# Designing a minibinder for a Ruegeria monooxygenase

The target is antibiotic biosynthesis monooxygenase from Ruegeria.

Target sequence: MTEDVYWILRLTLKDGQDKVFETLMGEMVAATLKESGAKAYEWHRSGSAVHIYERYGSADDALIHLGHFRSNFASRFTAILEPTGMDVYGAVNDELRKALSAMGAQFYDHVGGFGR

Starting binder sequence: SRRRRGRFSYVGFFRAFVLDVFEEKYEAFRRRGGAADVDDADPDAFLARLRRRDINIYHDVEAVARFLGTSPRRALRFVQREGFPALRALIDAQ

Backbone model:
Amino acid sequence: MTEDVYWILRLTLKDGQDKVFETLMGEMVAATLKESGAKAYEWHRSGSAVHIYERYGSADDALIHLGHFRSNFASRFTAILEPTGMDVYGAVNDELRKALSAMGAQFYDHVGGFGR
Amino acid sequence: SRRRRGRFSYVGFFRAFVLDVFEEKYEAFRRRGGAADVDDADPDAFLARLRRRDINIYHDVEAVARFLGTSPRRALRFVQREGFPALRALIDAQ
């Protein structure tokens, strides 16, 4: 059993925003790299579809990240990216579940398999 | 309308990541900068001050304005007159 919490956030990039996207992504990746609790933070793209894979060492680490995001990036993020879904895995605590449920994130129980 | 399977809420996302934190940041900014009543009475001057001194709050005002389909000036005026509970209700109604 791991204490990790991880998710895929799915978004659509608005037309004409590629340069702003690259700048914002670079800033967010650099900021997240400084969080000791961030284990993975990977942005993927297929045309306008953007998926962000995020992994944190605990639910508290994830809440720290969400606080940074809300304070520094969320308004610029929503200007160019429209979130369309979020799938959450791992050891979610009550506080994190409440925060993510408010936006309609879907939570999945572990039913088998392993990670390294 | 909501997607049946995901039930993901863009309004919920915006509230959780933009609006709730904007209120905290805005009130802290006002207290830190002192009561500059002249700046508060002129929303264009206030917005210019935000842009210079706290770009993140300026982006919050822009995001709220965009969400509501209005100008940053009008969004700021609404917050000043009606307060955050009224703004939250307006956003939740979208």
């Amino acid at each position: 059993m791991t204490e990790d919490v991880y998710w895929i956030l799915r978004l659509t990039l608005k037309d004409g925003q590629d340069k702003v996207f690259e700048t914002l992504m670079g800033e967010m990746v650099a900021a997240t790299l400084k969080e000791s609790g961030a284990k993975a933070y990977e942005w993927h793209r297929s045309g306008s579809a953007v998926h962000i894979y995020e992994r944190y060492g605990s639910a508290d680490d994830a809440l720290i990240h969400l606080g940074h995001f809300r304070s520094n990036f969320a308004s610029r993020f929503t200007a160019i990216l429209e979130p369309t879904g979020m799938d959450v895995y791992g050891a979610v605590n009550d506080e994190l579940r409440k925060a993510l449920s408010a936006m309609g994130a879907q939570f999945y129980d572990h039913v088998g398999g392993f990670g390294r | 309308s909501r997607r049946r399977r995901g039930r993901f809420s863009y309004v919920g996302f915006f509230r959780a990541f933009v609006l709730d934190v904007f209120e905290e940041k805005y009130e802290a900014f006002r207290r830190r900068g002192g009561a500059a009543d002249v700046d508060d009475a002129d929303p264009d001057a206030f917005l210019a001050r935000l842009r210079r001194r706290d770009i993140n709050i300026y982006h919050d005002v822009e995001a709220v304005a965009r969400f509501l389909g209005t100008s940053p000036r009008r969004a700021l005026r609404f917050v000043q007159r009606e307060g955050f509970p009224a703004l939250r209700a307006l956003i939740d109604a979208q």

Every structure and binding outcome here is computed by a model, and none has been measured.

## The binder's opening loop and helix 4

Does a binder with Phe8→Tyr + Ala16→Gln + Lys25→Gln match, exceed or fall short of the starting design? Its predicted binding falls far short. Binder Phe8 originally lies against target Pro83, Thr84, Gly85, Met86 and Met103, while the other two residues only graze the target. The mutant cannot be placed reliably. Burying a hydroxyl at position 8 may be costly, but no swap is tested alone. The starting design stays.

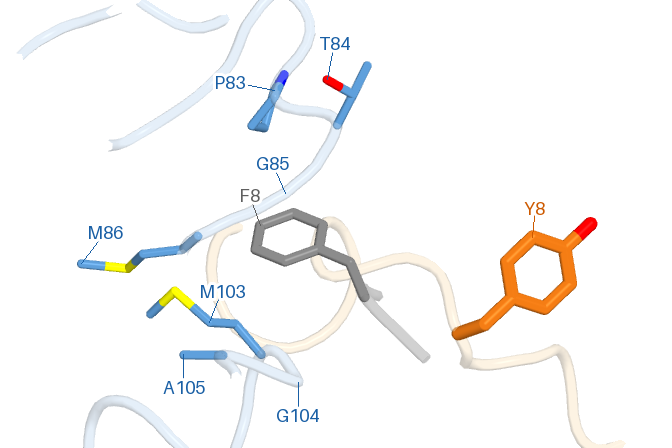
Phe8→Tyr is overlaid on the earlier pose, with the old side chain gray, the new one orange, and target residues including Pro83, Met86 and Met103 blue. The close-ups each come from a single predicted structure, whose polar contacts are dashed; some don't hold up in repeat predictions, and the text doesn't count them.

Is Asp60→Gln an upgrade for binding? No, it is a predicted downgrade and is dropped. Both side chains hydrogen-bond from helix 4 to target Ser75, so the contacts do not explain the loss. Aspartate's shorter reach or negative charge may suit this spot better.

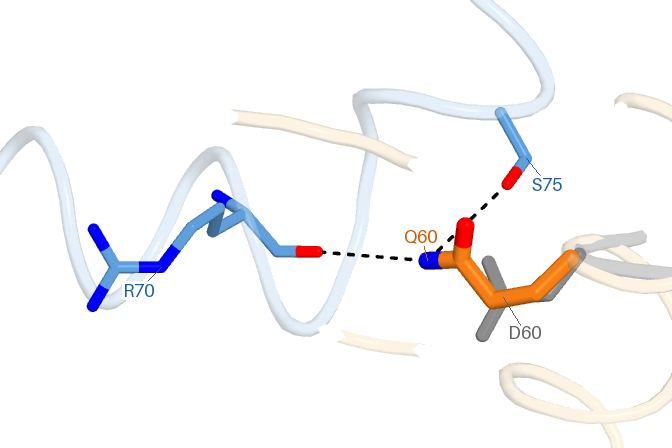
Asp60→Gln is shown beside target Arg70 and Ser75.

Would you expect Ser9→Trp + Gly12→Phe + Asn56→Ser + His59→Ser to destabilise the complex? Yes, it is predicted to be far less stable, and the swaps are discarded. Beforehand, binder Ser9 shares a backbone hydrogen bond with target Met103, binder Gly12 and Asn56 skim the surface, and binder His59 rests on target Arg76. No dependable pose emerges afterwards. Two large rings may crowd target Met103, though the helix 4 swaps could also contribute.

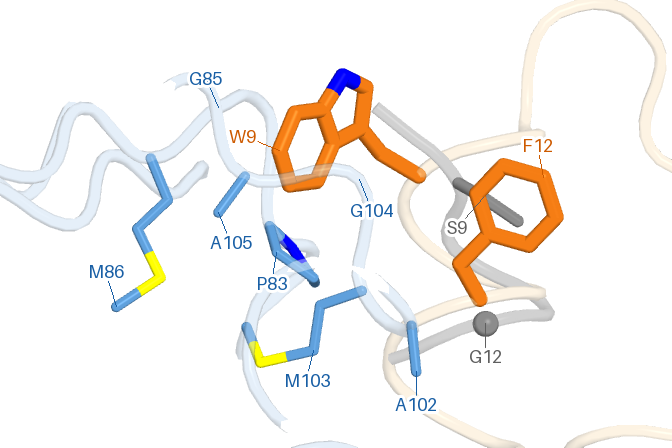
Ser9→Trp + Gly12→Phe appear with target residues including Ala102, Met103 and Gly104.

## Helix 1 and its surroundings

Would Glu23→Lys make a stronger or weaker binder? Far stronger, by prediction, and it becomes the best design so far. Neither residue at this helix 1 position keeps contact with the target. Elsewhere, binder Asn56 and Arg66 gain hydrogen bonds to the backbones of target Ser71 and Ser75, respectively. The charge reversal presumably acts indirectly, perhaps through overall electrostatics or how the helices settle.

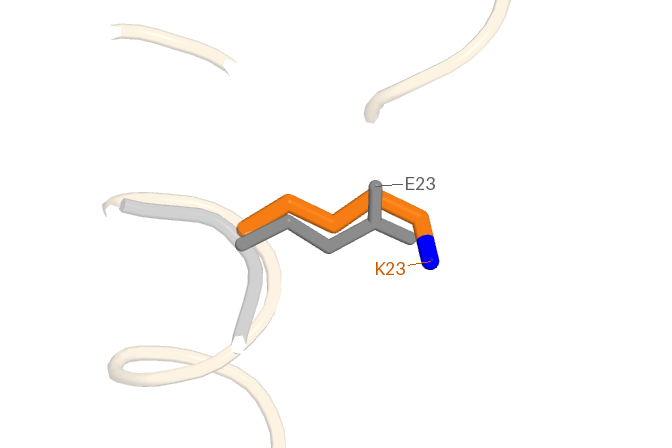
Glu23→Lys is shown with no target residue near enough to draw.

Does Phe8→Tyr + Ser9→Tyr + Phe17→Trp + Asn56→Leu retain, exceed or fall short of that binding? It falls short in the model and is set aside. Binder Trp17 keeps phenylalanine's partners and adds target Leu66, but the pose moves. Binder positions 8 and 9 disengage, Leu56 lacks asparagine's hydrogen bonds, and Phe13 leaves target Phe69, Phe77 and Thr78. These losses probably outweigh the larger ring's reach.

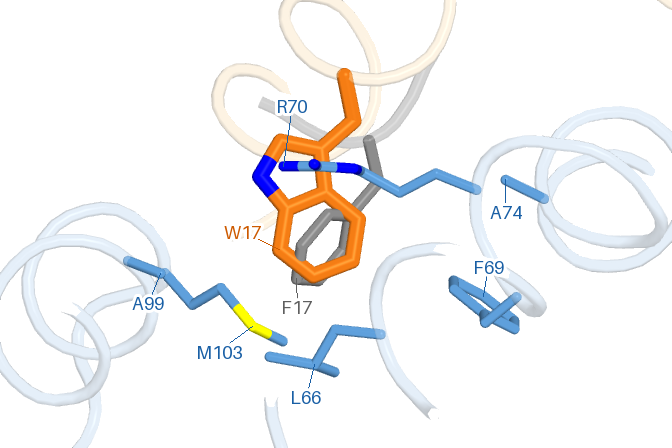
Phe17→Trp is drawn among target residues including Leu66, Phe69, Arg70 and Met103.

Is Gly33→Val an upgrade over the best design so far? No, it is a sideways move for predicted binding and is not adopted here. Neither residue holds a target contact from this part of helix 1, which fits the lack of change.

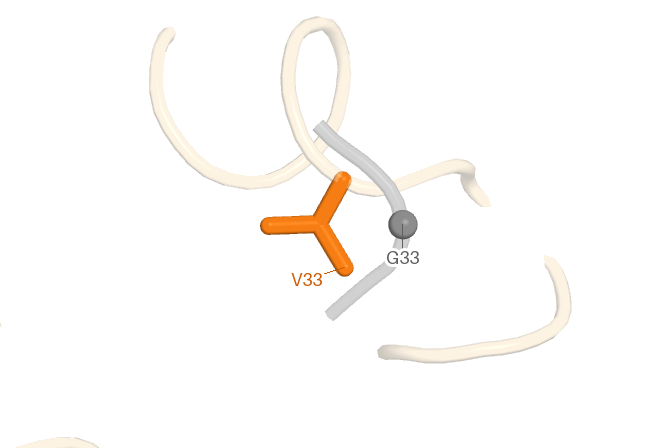
Gly33→Val appears with no target residue in drawing range.

Is Tyr10→Phe + Phe17→Met + His59→Arg likely to destabilise the complex? No, the modelled complex is stabilised, and all three swaps carry forward. Without its hydroxyl, binder residue 10 reaches target Thr78 and Glu82 as well as Pro83. Binder Met17 keeps the ring's partners, while binder Arg59 still meets target Arg76 but brings like charges together. The broader packing of binder Phe10 is a plausible source of the gain, though it is not isolated.

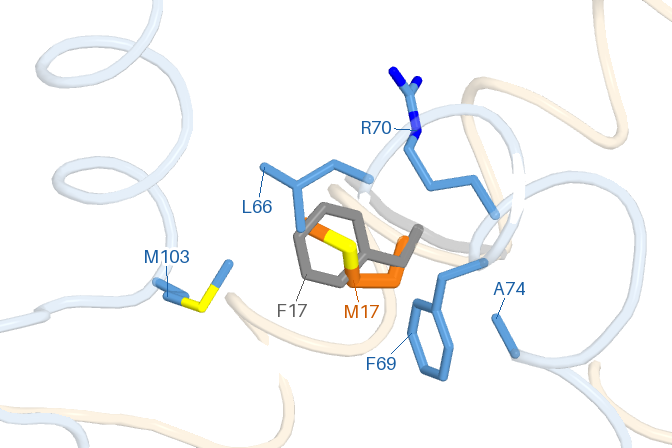
Phe17→Met is shown with target residues including Phe69, Arg70 and Met103.

With Met17→Phe + Val21→Gly, would you call the binder stronger or weaker? Stronger, as computed, making this the best design so far. The restored ring trades target Arg70 for Leu66 and keeps Phe69 and Met103, an entirely hydrophobic set. Binder Gly21 gives up most of valine's contact with target Arg70, whose backbone now accepts a hydrogen bond from binder Lys25. Removing bulk may let the helix seat better, but either swap could be responsible.

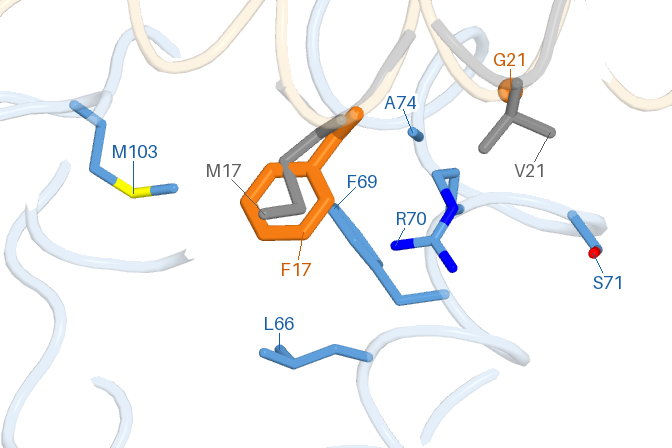
Met17→Phe + Val21→Gly appear with target residues including Leu66, Phe69 and Arg70.

Does Gly6→Arg + Gly33→Val + Arg53→Glu + Arg59→His match, exceed or trail the best design so far? It exceeds it in predicted binding, and all four swaps are kept. Binder positions 6, 33 and 53 have no lasting target contact before or after. Binder His59 still leans on target Arg76, without arginine's positive charge. Relief of that repulsion is a reasonable inference, although the other swaps may act indirectly.

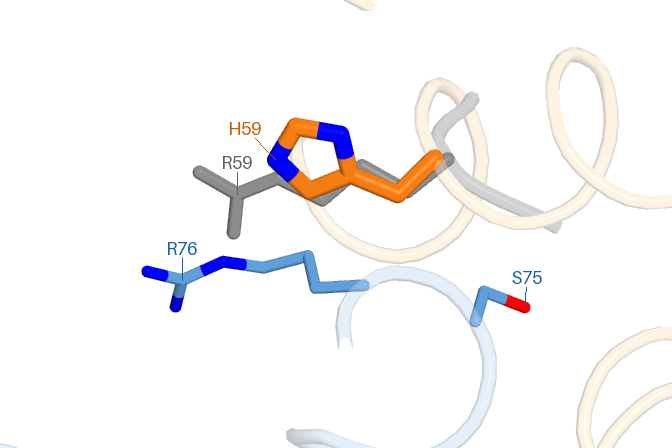
Arg59→His is drawn next to target Ser75 and Arg76.

Is Arg7→Ala + Phe13→Glu + Val18→Ala + Asp20→Ser an upgrade? No, it is a large predicted downgrade and is rejected. Binder Phe13 nestles among target Phe69, Phe77, Thr78, Pro83 and Met103, of which glutamate keeps only Met103. Binder Ala18 loses target Ser75, the pose changes, and binder Phe8 slips off much of its strand patch. New hydrogen bonds from binder Ser20 to target Arg70 do not compensate. A charge aimed at a hydrophobic pocket is the likeliest of several possible causes.

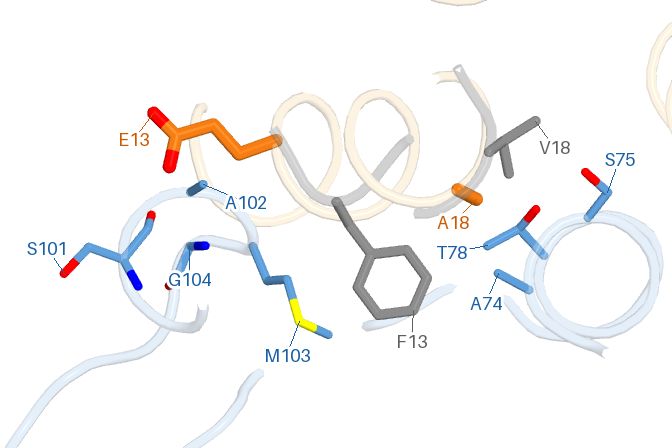
Phe13→Glu + Val18→Ala are shown with target residues including Ala74, Ser75 and Met103.

## Helix 4 and the target's helical face

Would you expect Asn56→Gln to destabilise the complex? No, computed stability stays about the same, and asparagine remains. The binder exchanges a hydrogen bond to target Asn72 for packing against it, suggesting that this bond is dispensable.

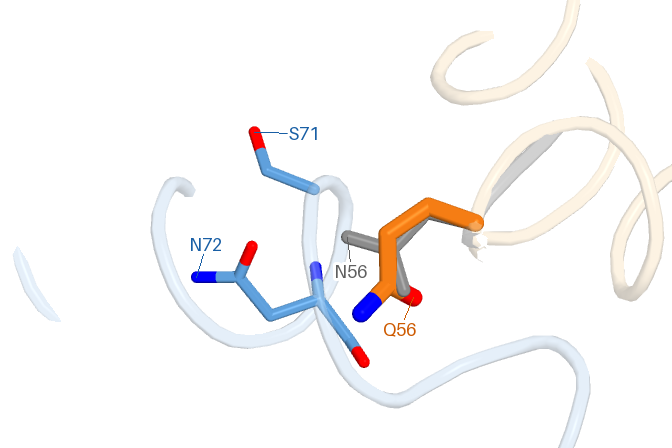
Asn56→Gln appears beside target Ser71 and Asn72.

Would Phe8→Ile + His59→Phe + Arg66→Lys give a stronger or weaker binder? Weaker, in the prediction, so none is kept. Binder Ile8 no longer reaches target Met86, and binder Lys66 loses target Ala79 while staying near the like charge of target Lys14. Binder Phe59 preserves the contact with target Arg76. The shorter side chains at 8 and 66 may cover too little surface.

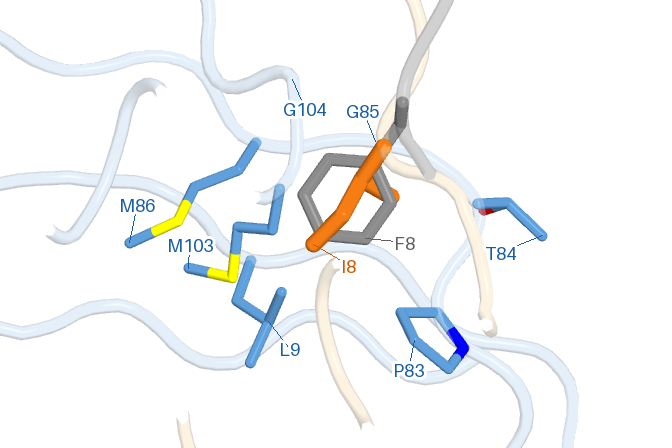
Phe8→Ile is drawn with target residues including Pro83, Met86 and Met103.

Does Ala63→Phe retain, exceed or fall short of the binding of the best design so far? It is predicted to fall far short, so alanine stays. Binder Ala63 sits against target Ser75. The ring also reaches target Thr78 and Ala79, but binder Arg66 loses its hold on that alanine. Bulk here probably wedges helix 4 out of its preferred position despite the added contacts.

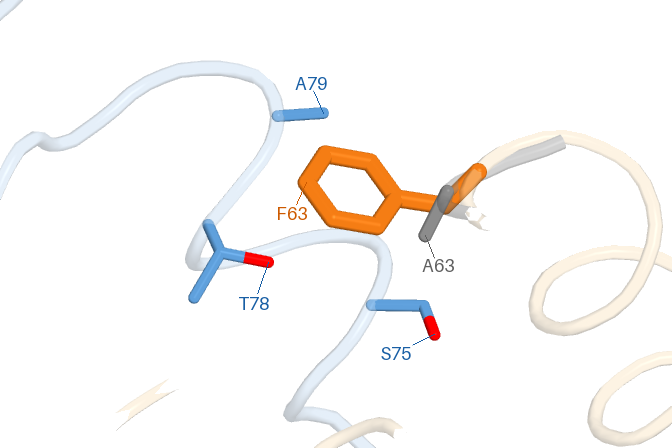
Ala63→Phe is shown against target Ser75, Thr78 and Ala79.

## Around target Met103 and beyond

Should Phe8→Met + Val18→Tyr destabilise the complex? Yes, severely, according to the model, and the mutant is dropped. No trustworthy pose remains to inspect. Methionine may fail to replace the flat ring on the target strand, or tyrosine may be too large where binder Val18 meets target Ala74 and Ser75.

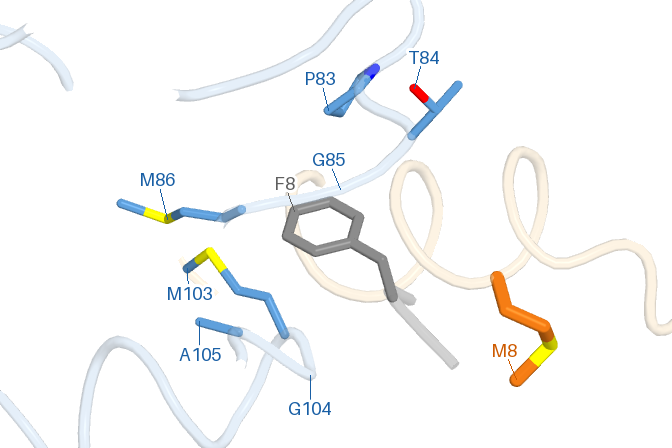
Phe8→Met is superimposed on the earlier pose near target residues including Pro83, Met86 and Met103.

Is Phe8→Leu + Asp60→His + Arg66→Leu an upgrade? No, it is a steep downgrade in expected binding and is discarded. The original residues cover the target strand, hydrogen-bond to target Ser75 and touch target Ala79, respectively. The mutant's placement is too uncertain to show which change matters most.

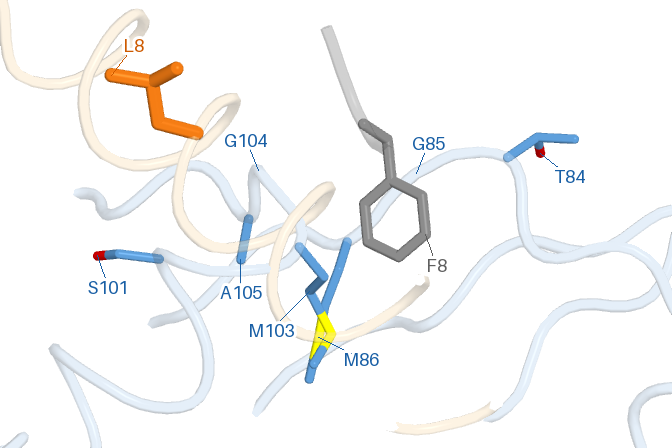
Phe8→Leu is laid onto the earlier pose beside target residues including Thr84, Gly85 and Met86.

If Phe13→Ile were made, would the binder be stronger or weaker? Weaker, as modelled, so phenylalanine stays. Isoleucine keeps target Pro83 and Met103 but misses Phe69, Phe77 and Thr78, and binder Ser9 loses its backbone hydrogen bond. This lone swap suggests that the pocket needs the ring's size and shape as well as hydrophobicity.

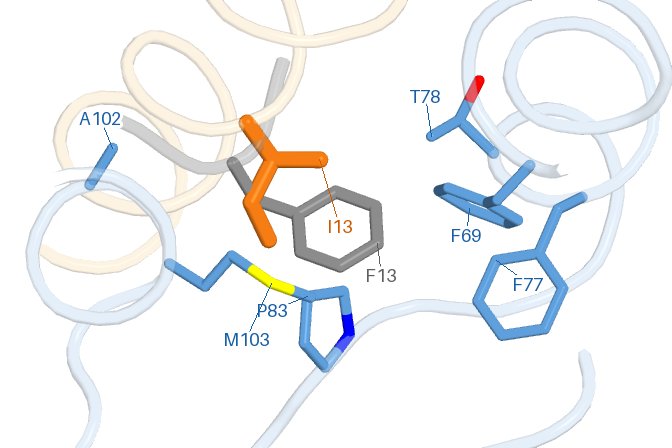
Phe13→Ile appears among target residues including Phe69, Phe77, Pro83 and Met103.

Does Ala45→Arg retain, exceed or fall short of the binding of the best design so far? It roughly retains it, by prediction, and is not carried forward. Neither side chain at this helix 3 position stays in touch with the target.

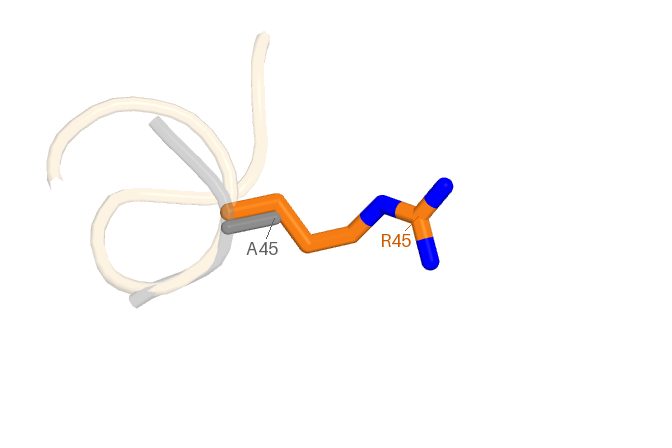
Ala45→Arg is shown without any target residue close enough to include.

## What the target wants from a binder

The best design overall comes from the Gly6→Arg + Gly33→Val + Arg53→Glu + Arg59→His mutant. Relative to the start, it carries Gly6→Arg + Tyr10→Phe + Val21→Gly + Glu23→Lys + Gly33→Val + Arg53→Glu. Its predicted binding is far better, and its interface is modelled with confidence.

Final binder sequence: SRRRRRRFSFVGFFRAFVLDGFKEKYEAFRRRVGAADVDDADPDAFLARLRREDINIYHDVEAVARFLGTSPRRALRFVQREGFPALRALIDAQ

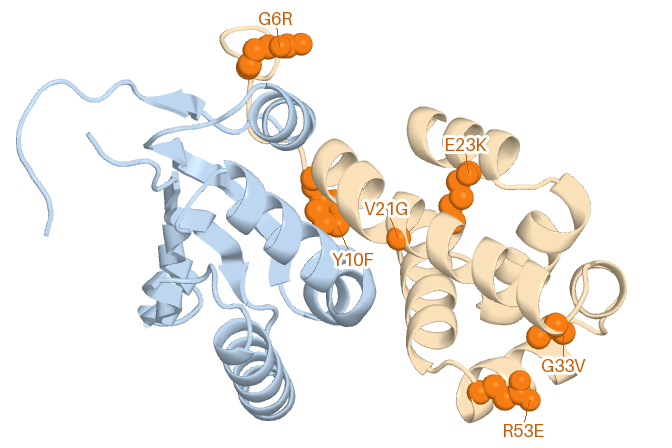
The whole final complex shows the target in pale blue and the binder in pale orange, with side chains that differ from the start as orange spheres.

The predictions favor a cluster of binder phenylalanines: Phe8 across target Pro83 to Met86, Phe10 on target Thr78 and Pro83, Phe13 against target Phe69 and Phe77, and Phe17 by target Leu66, Phe69 and Met103. The evidence is cleanest for Phe13. Every mutant lacking Phe8 fares worse, but each has other swaps too. Alongside these rings, binder Ser9 bonds through its backbone to target Met103.

Along the target's helical face, the favored binder residues are compact Val18, Gly21 and especially Ala63, with Asp60 bonding to target Ser75 and His59 beside target Arg76. At the polar rim, binder Glu24 forms a salt bridge with target Arg70, binder Lys25 bonds to the target backbone, and binder position 56 accepts asparagine or glutamine. Binder Arg66 rests on target Ala79, and lysine is strongly preferred to glutamate at binder position 23 despite lacking a steady contact.

The predictions argue against shrinking or charging binder Phe13, replacing Phe8, enlarging Ala63, exchanging Asp60 for glutamine and, more tentatively, placing a positive charge beside target Arg76.